The target was a LysR family DNA-binding transcriptional regulator from Streptosporangiaceae.

Target sequence: MVRWPTSTRLPVPEGLNTHVLVTESRGVALPADHPLAPRAEIPFSALRDEPFIALPTTAGPLRDYWLGRDARAGEPVVGVTANTPEEVFEAVTSGLGVVLVAEGNATLYNRPGMVYRPVTGLPPGEPAIAWRKGDRRPQVMAFVDALR

Starting minibinder: FVYFYFNGGIPLELSDENIKLLLKLLRKQKNKKKFKKLLKSLAKIIRFLSFKFAFNEDEKDEKSPDKEFRKQLKLLKKEFK

This is the structural model for those sequences.
Amino acid sequence: MVRWPTSTRLPVPEGLNTHVLVTESRGVALPADHPLAPRAEIPFSALRDEPFIALPTTAGPLRDYWLGRDARAGEPVVGVTANTPEEVFEAVTSGLGVVLVAEGNATLYNRPGMVYRPVTGLPPGEPAIAWRKGDRRPQVMAFVDALR
Amino acid sequence: FVYFYFNGGIPLELSDENIKLLLKLLRKQKNKKKFKKLLKSLAKIIRFLSFKFAFNEDEKDEKSPDKEFRKQLKLLKKEFK
Repeated sequence: MVRWPTSTRLPVPEGLNTHVLVTESRGVALPADHPLAPRAEIPFSALRDEPFIALPTTAGPLRDYWLGRDARAGEPVVGVTANTPEEVFEAVTSGLGVVLVAEGNATLYNRPGMVYRPVTGLPPGEPAIAWRKGDRRPQVMAFVDALR
Repeated sequence: FVYFYFNGGIPLELSDENIKLLLKLLRKQKNKKKFKKLLKSLAKIIRFLSFKFAFNEDEKDEKSPDKEFRKQLKLLKKEFK
């Protein structure tokens, strides 16, 4: 089993080229009765002290990403750690915290008891393909060429 | 090797088999709009795999990000012809 790298803060691991597939924004899912729910969009600074729903520590950099650590000066407030997607939904609707979500998943979070809102003040996510800088195998080079 | 890379982590190392499958799919998309849609779909797969394996704690089972990616690619291939 391939393990996730733990706690790396580097934007690109040394020795890799990358090609960004898309850029995507993070928004927030919050209880429908939350004081910020009436806003059309929410600055991340307004969420700083809210309790957040966190992935397990074994999620490594993904846990940090969905806690918005790239836009924080201090430690996040973790309300609860979720172990399944269903636990995330239940925690938000029960008022235990908020959660950052990808814009592409926004419709999953517009359900009874919760709403999705765009968030400003966060760097975008950049899902990418990566390959070793020295890899000149024809198959890898053809693949890279196909990405443009 | 070729990897999926997401925000400081590598959720998936692509096998040669999956590189070939993905390359075939990429080369078939000559329309610029469909190509961009394909890249967005690949990003959704990256998010799905990163989320799915975020809850995994070194299980001894046959769970494999590579097998799951192949499954997602076959579904995607049906969608994009």

All structures and binding changes described here were predicted by computation, not observed in experiments.

N7Q with G8I, compared with the starting binder, produced looser predicted binding. In this binder loop, N7 had rested against target Y65, whereas the longer glutamine only grazed target P124, G125 and E126. I8 settled against target L62 and Y65, while binder F6 lost target Y65 and W66. The isoleucine may have displaced that ring, but neither mutation was tested alone. The starting design remained the current lead.

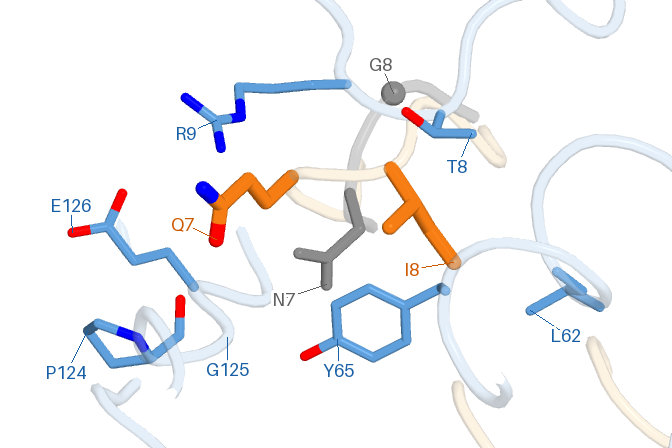
N7Q and G8I, with old side chains in gray, new ones in orange and target residues, including L62, Y65 and E126, in blue. In every panel, a dashed line is a polar contact in that particular model; only those that persist from model to model count as bonds in the text.

Introduced together, F6M, G8V, F35Y and N56Q roughly conserved the computed affinity and were not kept. Binder M6 retained target P127 but gave up L62, Y65 and W66. Binder V8 covered target L62 and Y65, and binder N7 gained hydrogen bonds to the target backbone, which perhaps compensated. In the binder's second helix, Y35 traded target L147 for R148, while Q56 in the following loop stayed peripheral.

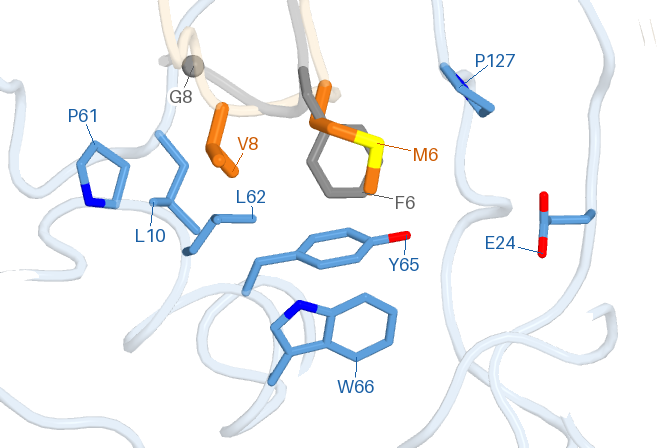
F6M and G8V beside target L62, Y65, W66 and P127.

The modelled outcome of N7L with F35L was a less stable complex, and both were discarded. Binder L7 lay against target Y65, E126 and P127, but had no amide for side-chain hydrogen bonding. Binder L35 no longer reached target L147 as the larger phenylalanine had. Either change could have been responsible.

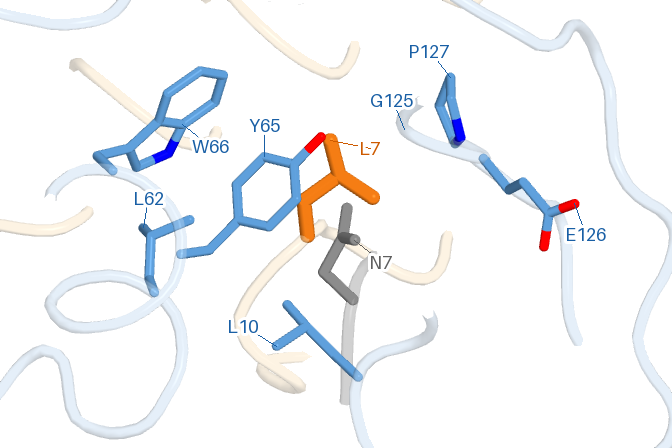
N7L near target Y65, E126 and P127.

D16N, L26F, R27Y and A54S were together expected to lower affinity, so the current lead stood. On the binder's first helix, N16 lost a backbone hydrogen bond to target Q139, F26 reached target L147, and Y27 met target A142 and A146. On the second, S54 added target A59, but binder F35 and L39 lost target L147 and L21, respectively. The new rings may have crowded out existing packing.

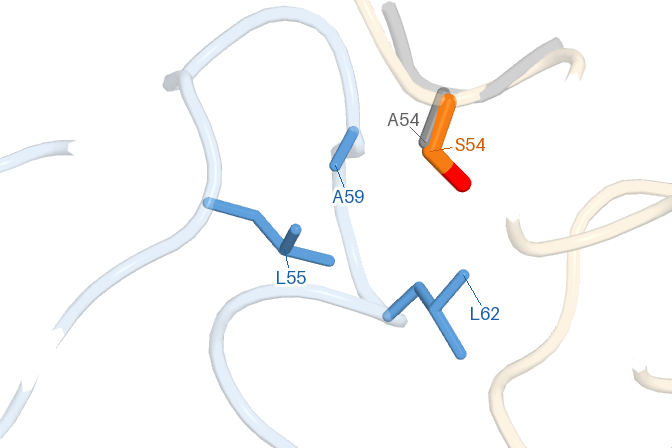
A54S with target L55, A59 and L62.

For F1E with L39K, the predicted consequence for complex formation was a gain, and this mutant became the current lead. Binder K39 still packed against target L21 and also hydrogen-bonded to the backbone of target L147, a dual role suited to lysine's long, amine-tipped chain. Binder E1 kept its backbone hydrogen bond to target D135, despite bringing like charges together. Elsewhere, binder N7 gained a hydrogen bond to the backbone of target E126. The credit could not be divided between the mutations.

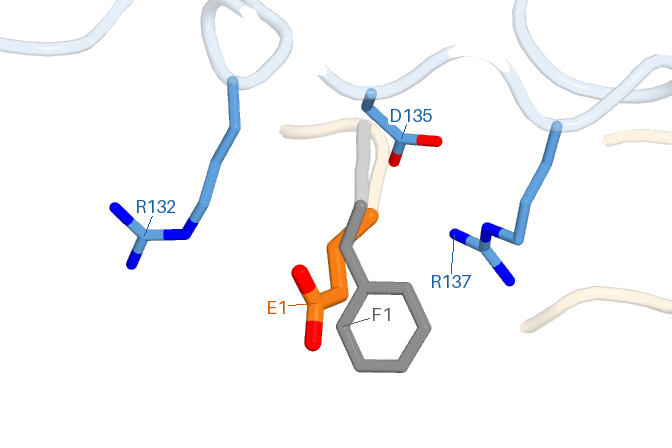
F1E near target R132, D135 and R137.

K44R, compared with the current lead, produced about equivalent predicted binding and was not adopted. Neither side chain at this second-helix position made lasting contact with the target, and the positive charge was preserved.

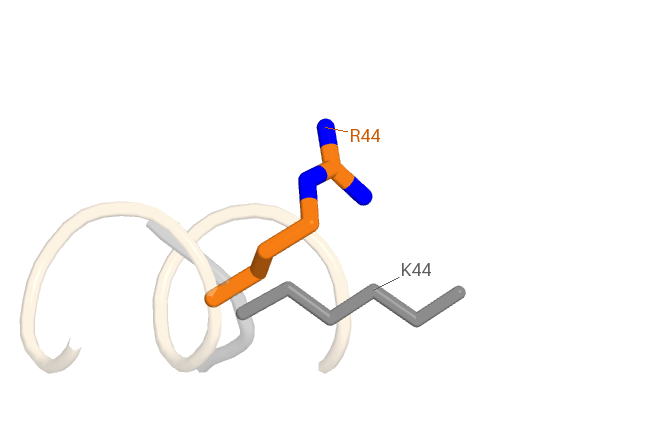
K44R, with no target residue near enough to show.

Introduced into the binder, A43G improved the computed affinity and was carried forward. Alanine in the second helix had pressed against target V22 and P127, which glycine only brushed. Binder F6 gained target G125 and binder R47 gained target W66, although binder F55 lost target A82. Glycine usually costs helix stability, but removing the methyl group may have let neighboring residues settle closer.

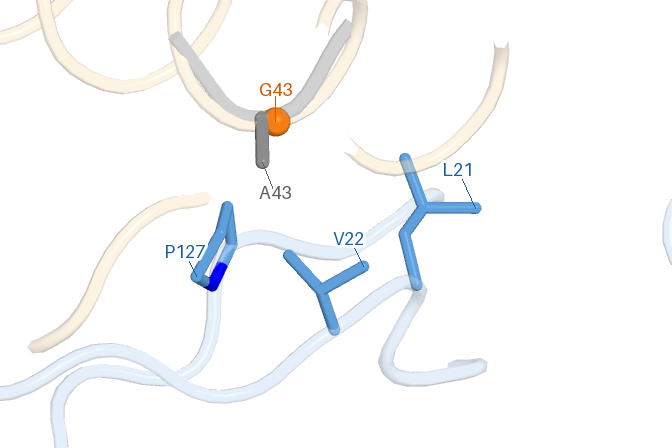
A43G facing target L21, V22 and P127.

The modelled outcome of L12I was a complex of similar stability, so leucine stayed. Neither isomer engaged the target steadily from this binder loop, which probably made the altered branching unimportant.

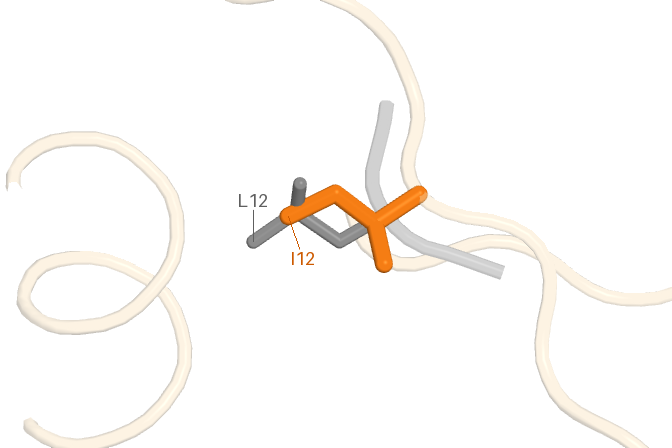
L12I, with no target residue in range.

D16E, I19T, K37E and F51L were together expected to raise affinity, and all entered the current lead. In the binder's second helix, L51 packed against target W66 where phenylalanine had met target P85, possibly a better hydrophobic fit. In the first helix, E16 and T19 let go of target Q139, though T19 kept target F143. Binder position 37 had no steady partner before or after. No single mutation could be credited.

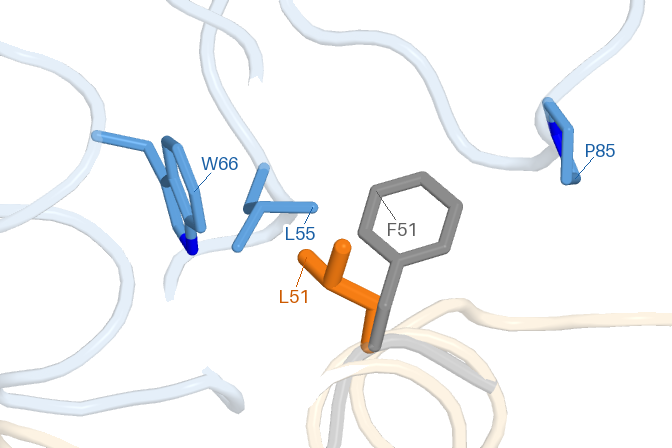
F51L among target L55, W66 and P85.

For E1D with Y3V, the predicted consequence was a large loss of binding, and the pair was rejected. Binder D1 preserved the salt bridge that E1 had by then formed with target R137, but lost the backbone hydrogen bond to target D135. On the binder's strand, V3 still paired with the backbone of target A130. Short and lacking a hydroxyl, it lost tyrosine's packing against target L16 and hydrogen bond to target R132, a plausible source of the damage.

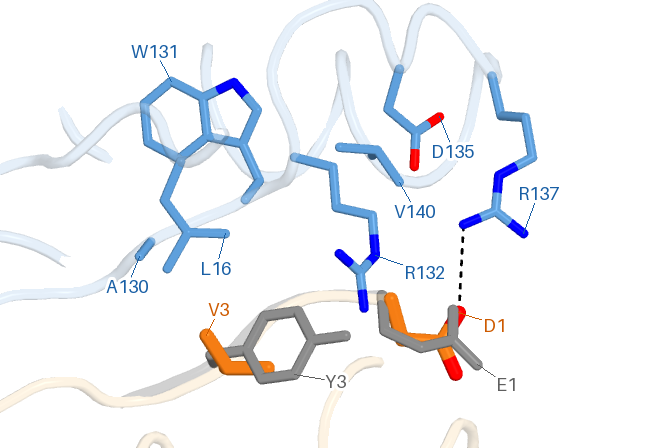
Y3V and E1D with target L16, A130, R132, D135 and R137.

L12I, now compared with the updated lead, produced essentially equivalent predicted binding and was again left out. The position still had no steady target partner. Elsewhere, binder K30 gained hydrogen bonds to the backbone of target D145 and R148, while binder F35 lost target L147, with no evident net benefit.

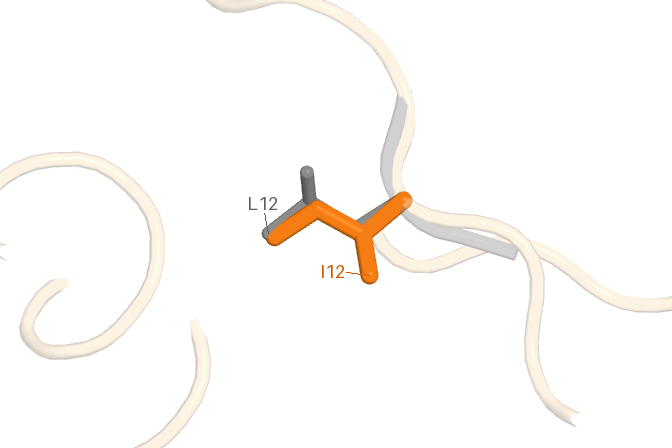
L12I, without any target residue close enough to draw.

Introduced alone, Y3D severely compromised the computed affinity and was discarded. Backbone pairing with target A130 survived, but the packing against target L16 and A130 and the hydrogen bond to target R132 disappeared. Binder P11 also lost target L16, as in the valine mutant. Strand pairing thus appeared insufficient without a large side chain covering this nonpolar patch.

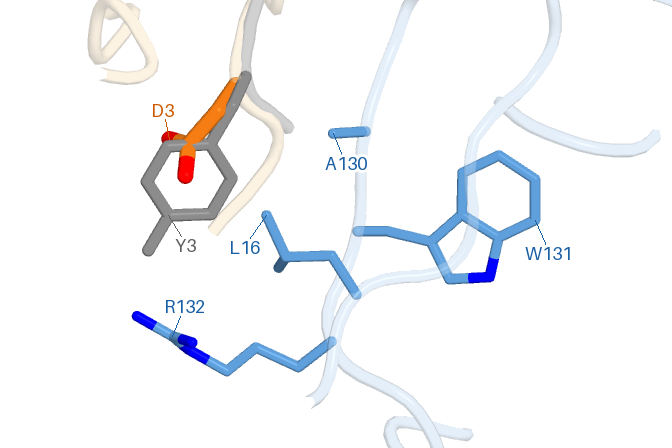
Y3D beside target L16, A130, W131 and R132.

The modelled outcome of F6L with K40R was a destabilized complex, and neither was retained. Binder L6 held target L62 and P127 but lost Y65, W66 and G125, and binder G8 lost its backbone hydrogen bond with target L62. Binder R40 leaned on target V22 just as lysine had, making the missing aromatic ring the likelier cause.

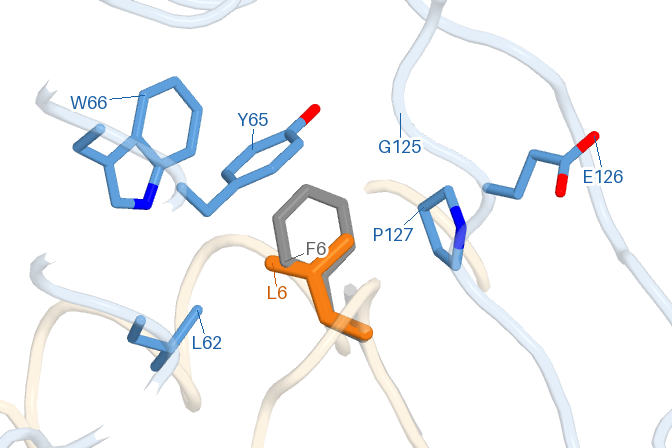
F6L among target L62, Y65, W66 and P127.

K40V was expected to leave affinity about intact, and the current lead was unchanged. Valine touched target V22 from the second helix as lysine had, suggesting that this contact needed only some hydrocarbon surface and no positive charge.

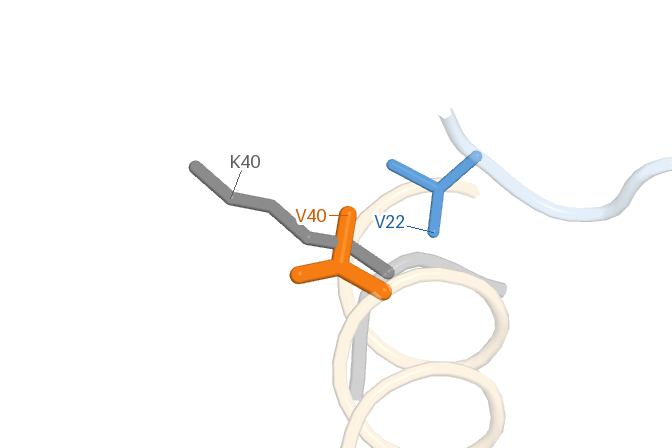
K40V next to target V22.

For K40R with E57K, the prediction was no appreciable difference in complex formation, and both were set aside. Binder R40 again kept target V22. In the binder loop, E57 had only skimmed target N83 and P85, and K57 had no lasting contact; nearby, binder F55 lost target V88. The tolerance of R40 here pointed further toward F6L as the cause of the earlier loss.

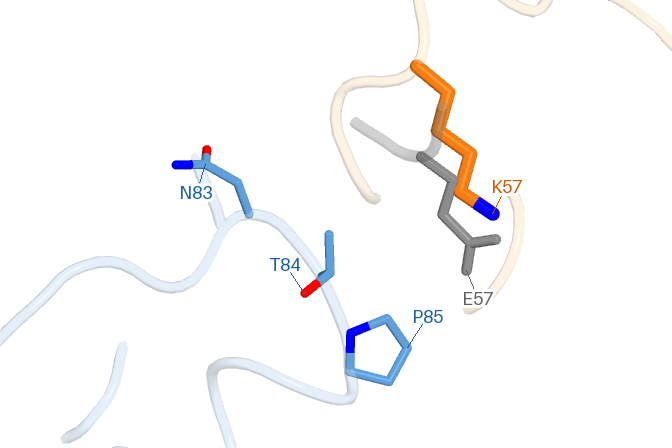
E57K near target N83, T84 and P85.

E1W with L23M produced much the same predicted binding as the current lead and was not taken up. Binder W1 exchanged polar bonds to target D135 and R137 for packing against target Q139 and V140, while binder M23 matched leucine's contacts with target A142 and F143. Binder V2 regained target V140, but the binder helices lost some packing against target L21, F143 and L147. Gains and losses may have cancelled.

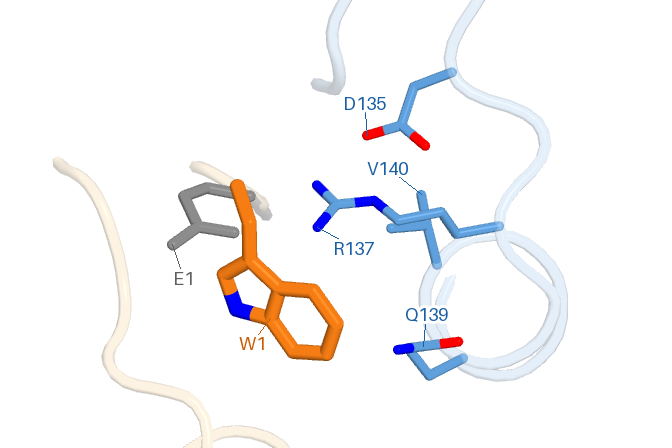
E1W with target D135, R137, Q139 and V140.

Introduced together, F6Y and L26A improved the computed affinity, and both were kept. Binder Y6 preserved the ring's packing against target L62, Y65, W66 and P127 and added a hydrogen bond to target E24, whose carboxylate suits a hydroxyl donor. The smaller binder A26 lost target F143 but kept L147, which binder L22 now also reached. The new hydrogen bond was a plausible cause, though helix repacking may have contributed.

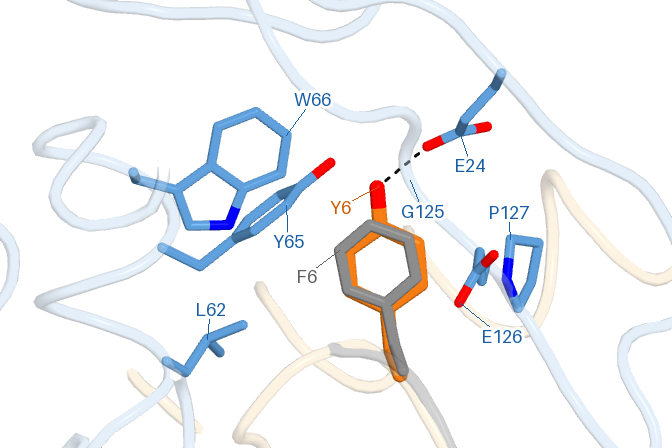
F6Y among target E24, L62, Y65, W66 and P127.

That mutant was the best overall and was predicted to bind far better than the starting design. It carried F1E, F6Y, D16E, I19T, L26A, K37E, L39K, A43G and F51L.

Final sequence: EVYFYYNGGIPLELSEENTKLLLKLARKQKNKKKFKELKKSLGKIIRFLSLKFAFNEDEKDEKSPDKEFRKQLKLLKKEFK

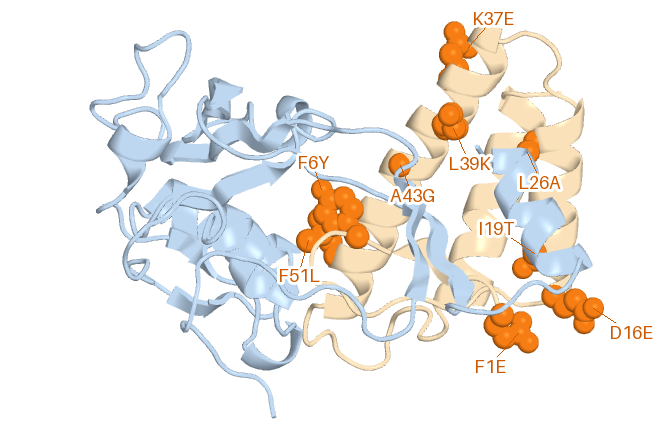
The whole final complex, with the target in pale blue, the binder in pale orange and side chains that differ from the start as orange spheres.

The predictions favored a binder strand whose Y3 and Y5 paired with the backbone of target A130 and A128, with the large ring of Y3 covering target L16. At binder position 6 they favored an aromatic ring against target L62, Y65 and W66, bearing in the best design a hydroxyl for target E24. Nonpolar binder residues V2, L22, L23 and F35 covered the target helix around F143 and L147. Binder R47 formed a salt bridge with target E24, and binder F55 covered the patch around target P85, though neither was varied. Glycine was preferred over alanine at binder position 43, while binder K39 and L51 were favored only as parts of combinations.

Binder positions 12, 40 and 44 offered little predicted gain with the residues tried. The predictions argued most strongly against a short or acidic side chain at position 3. More tentatively, they disfavored removing the rings at 6 or 35 without compensation, enlarging N7, or adding bulky aromatics at 26 and 27.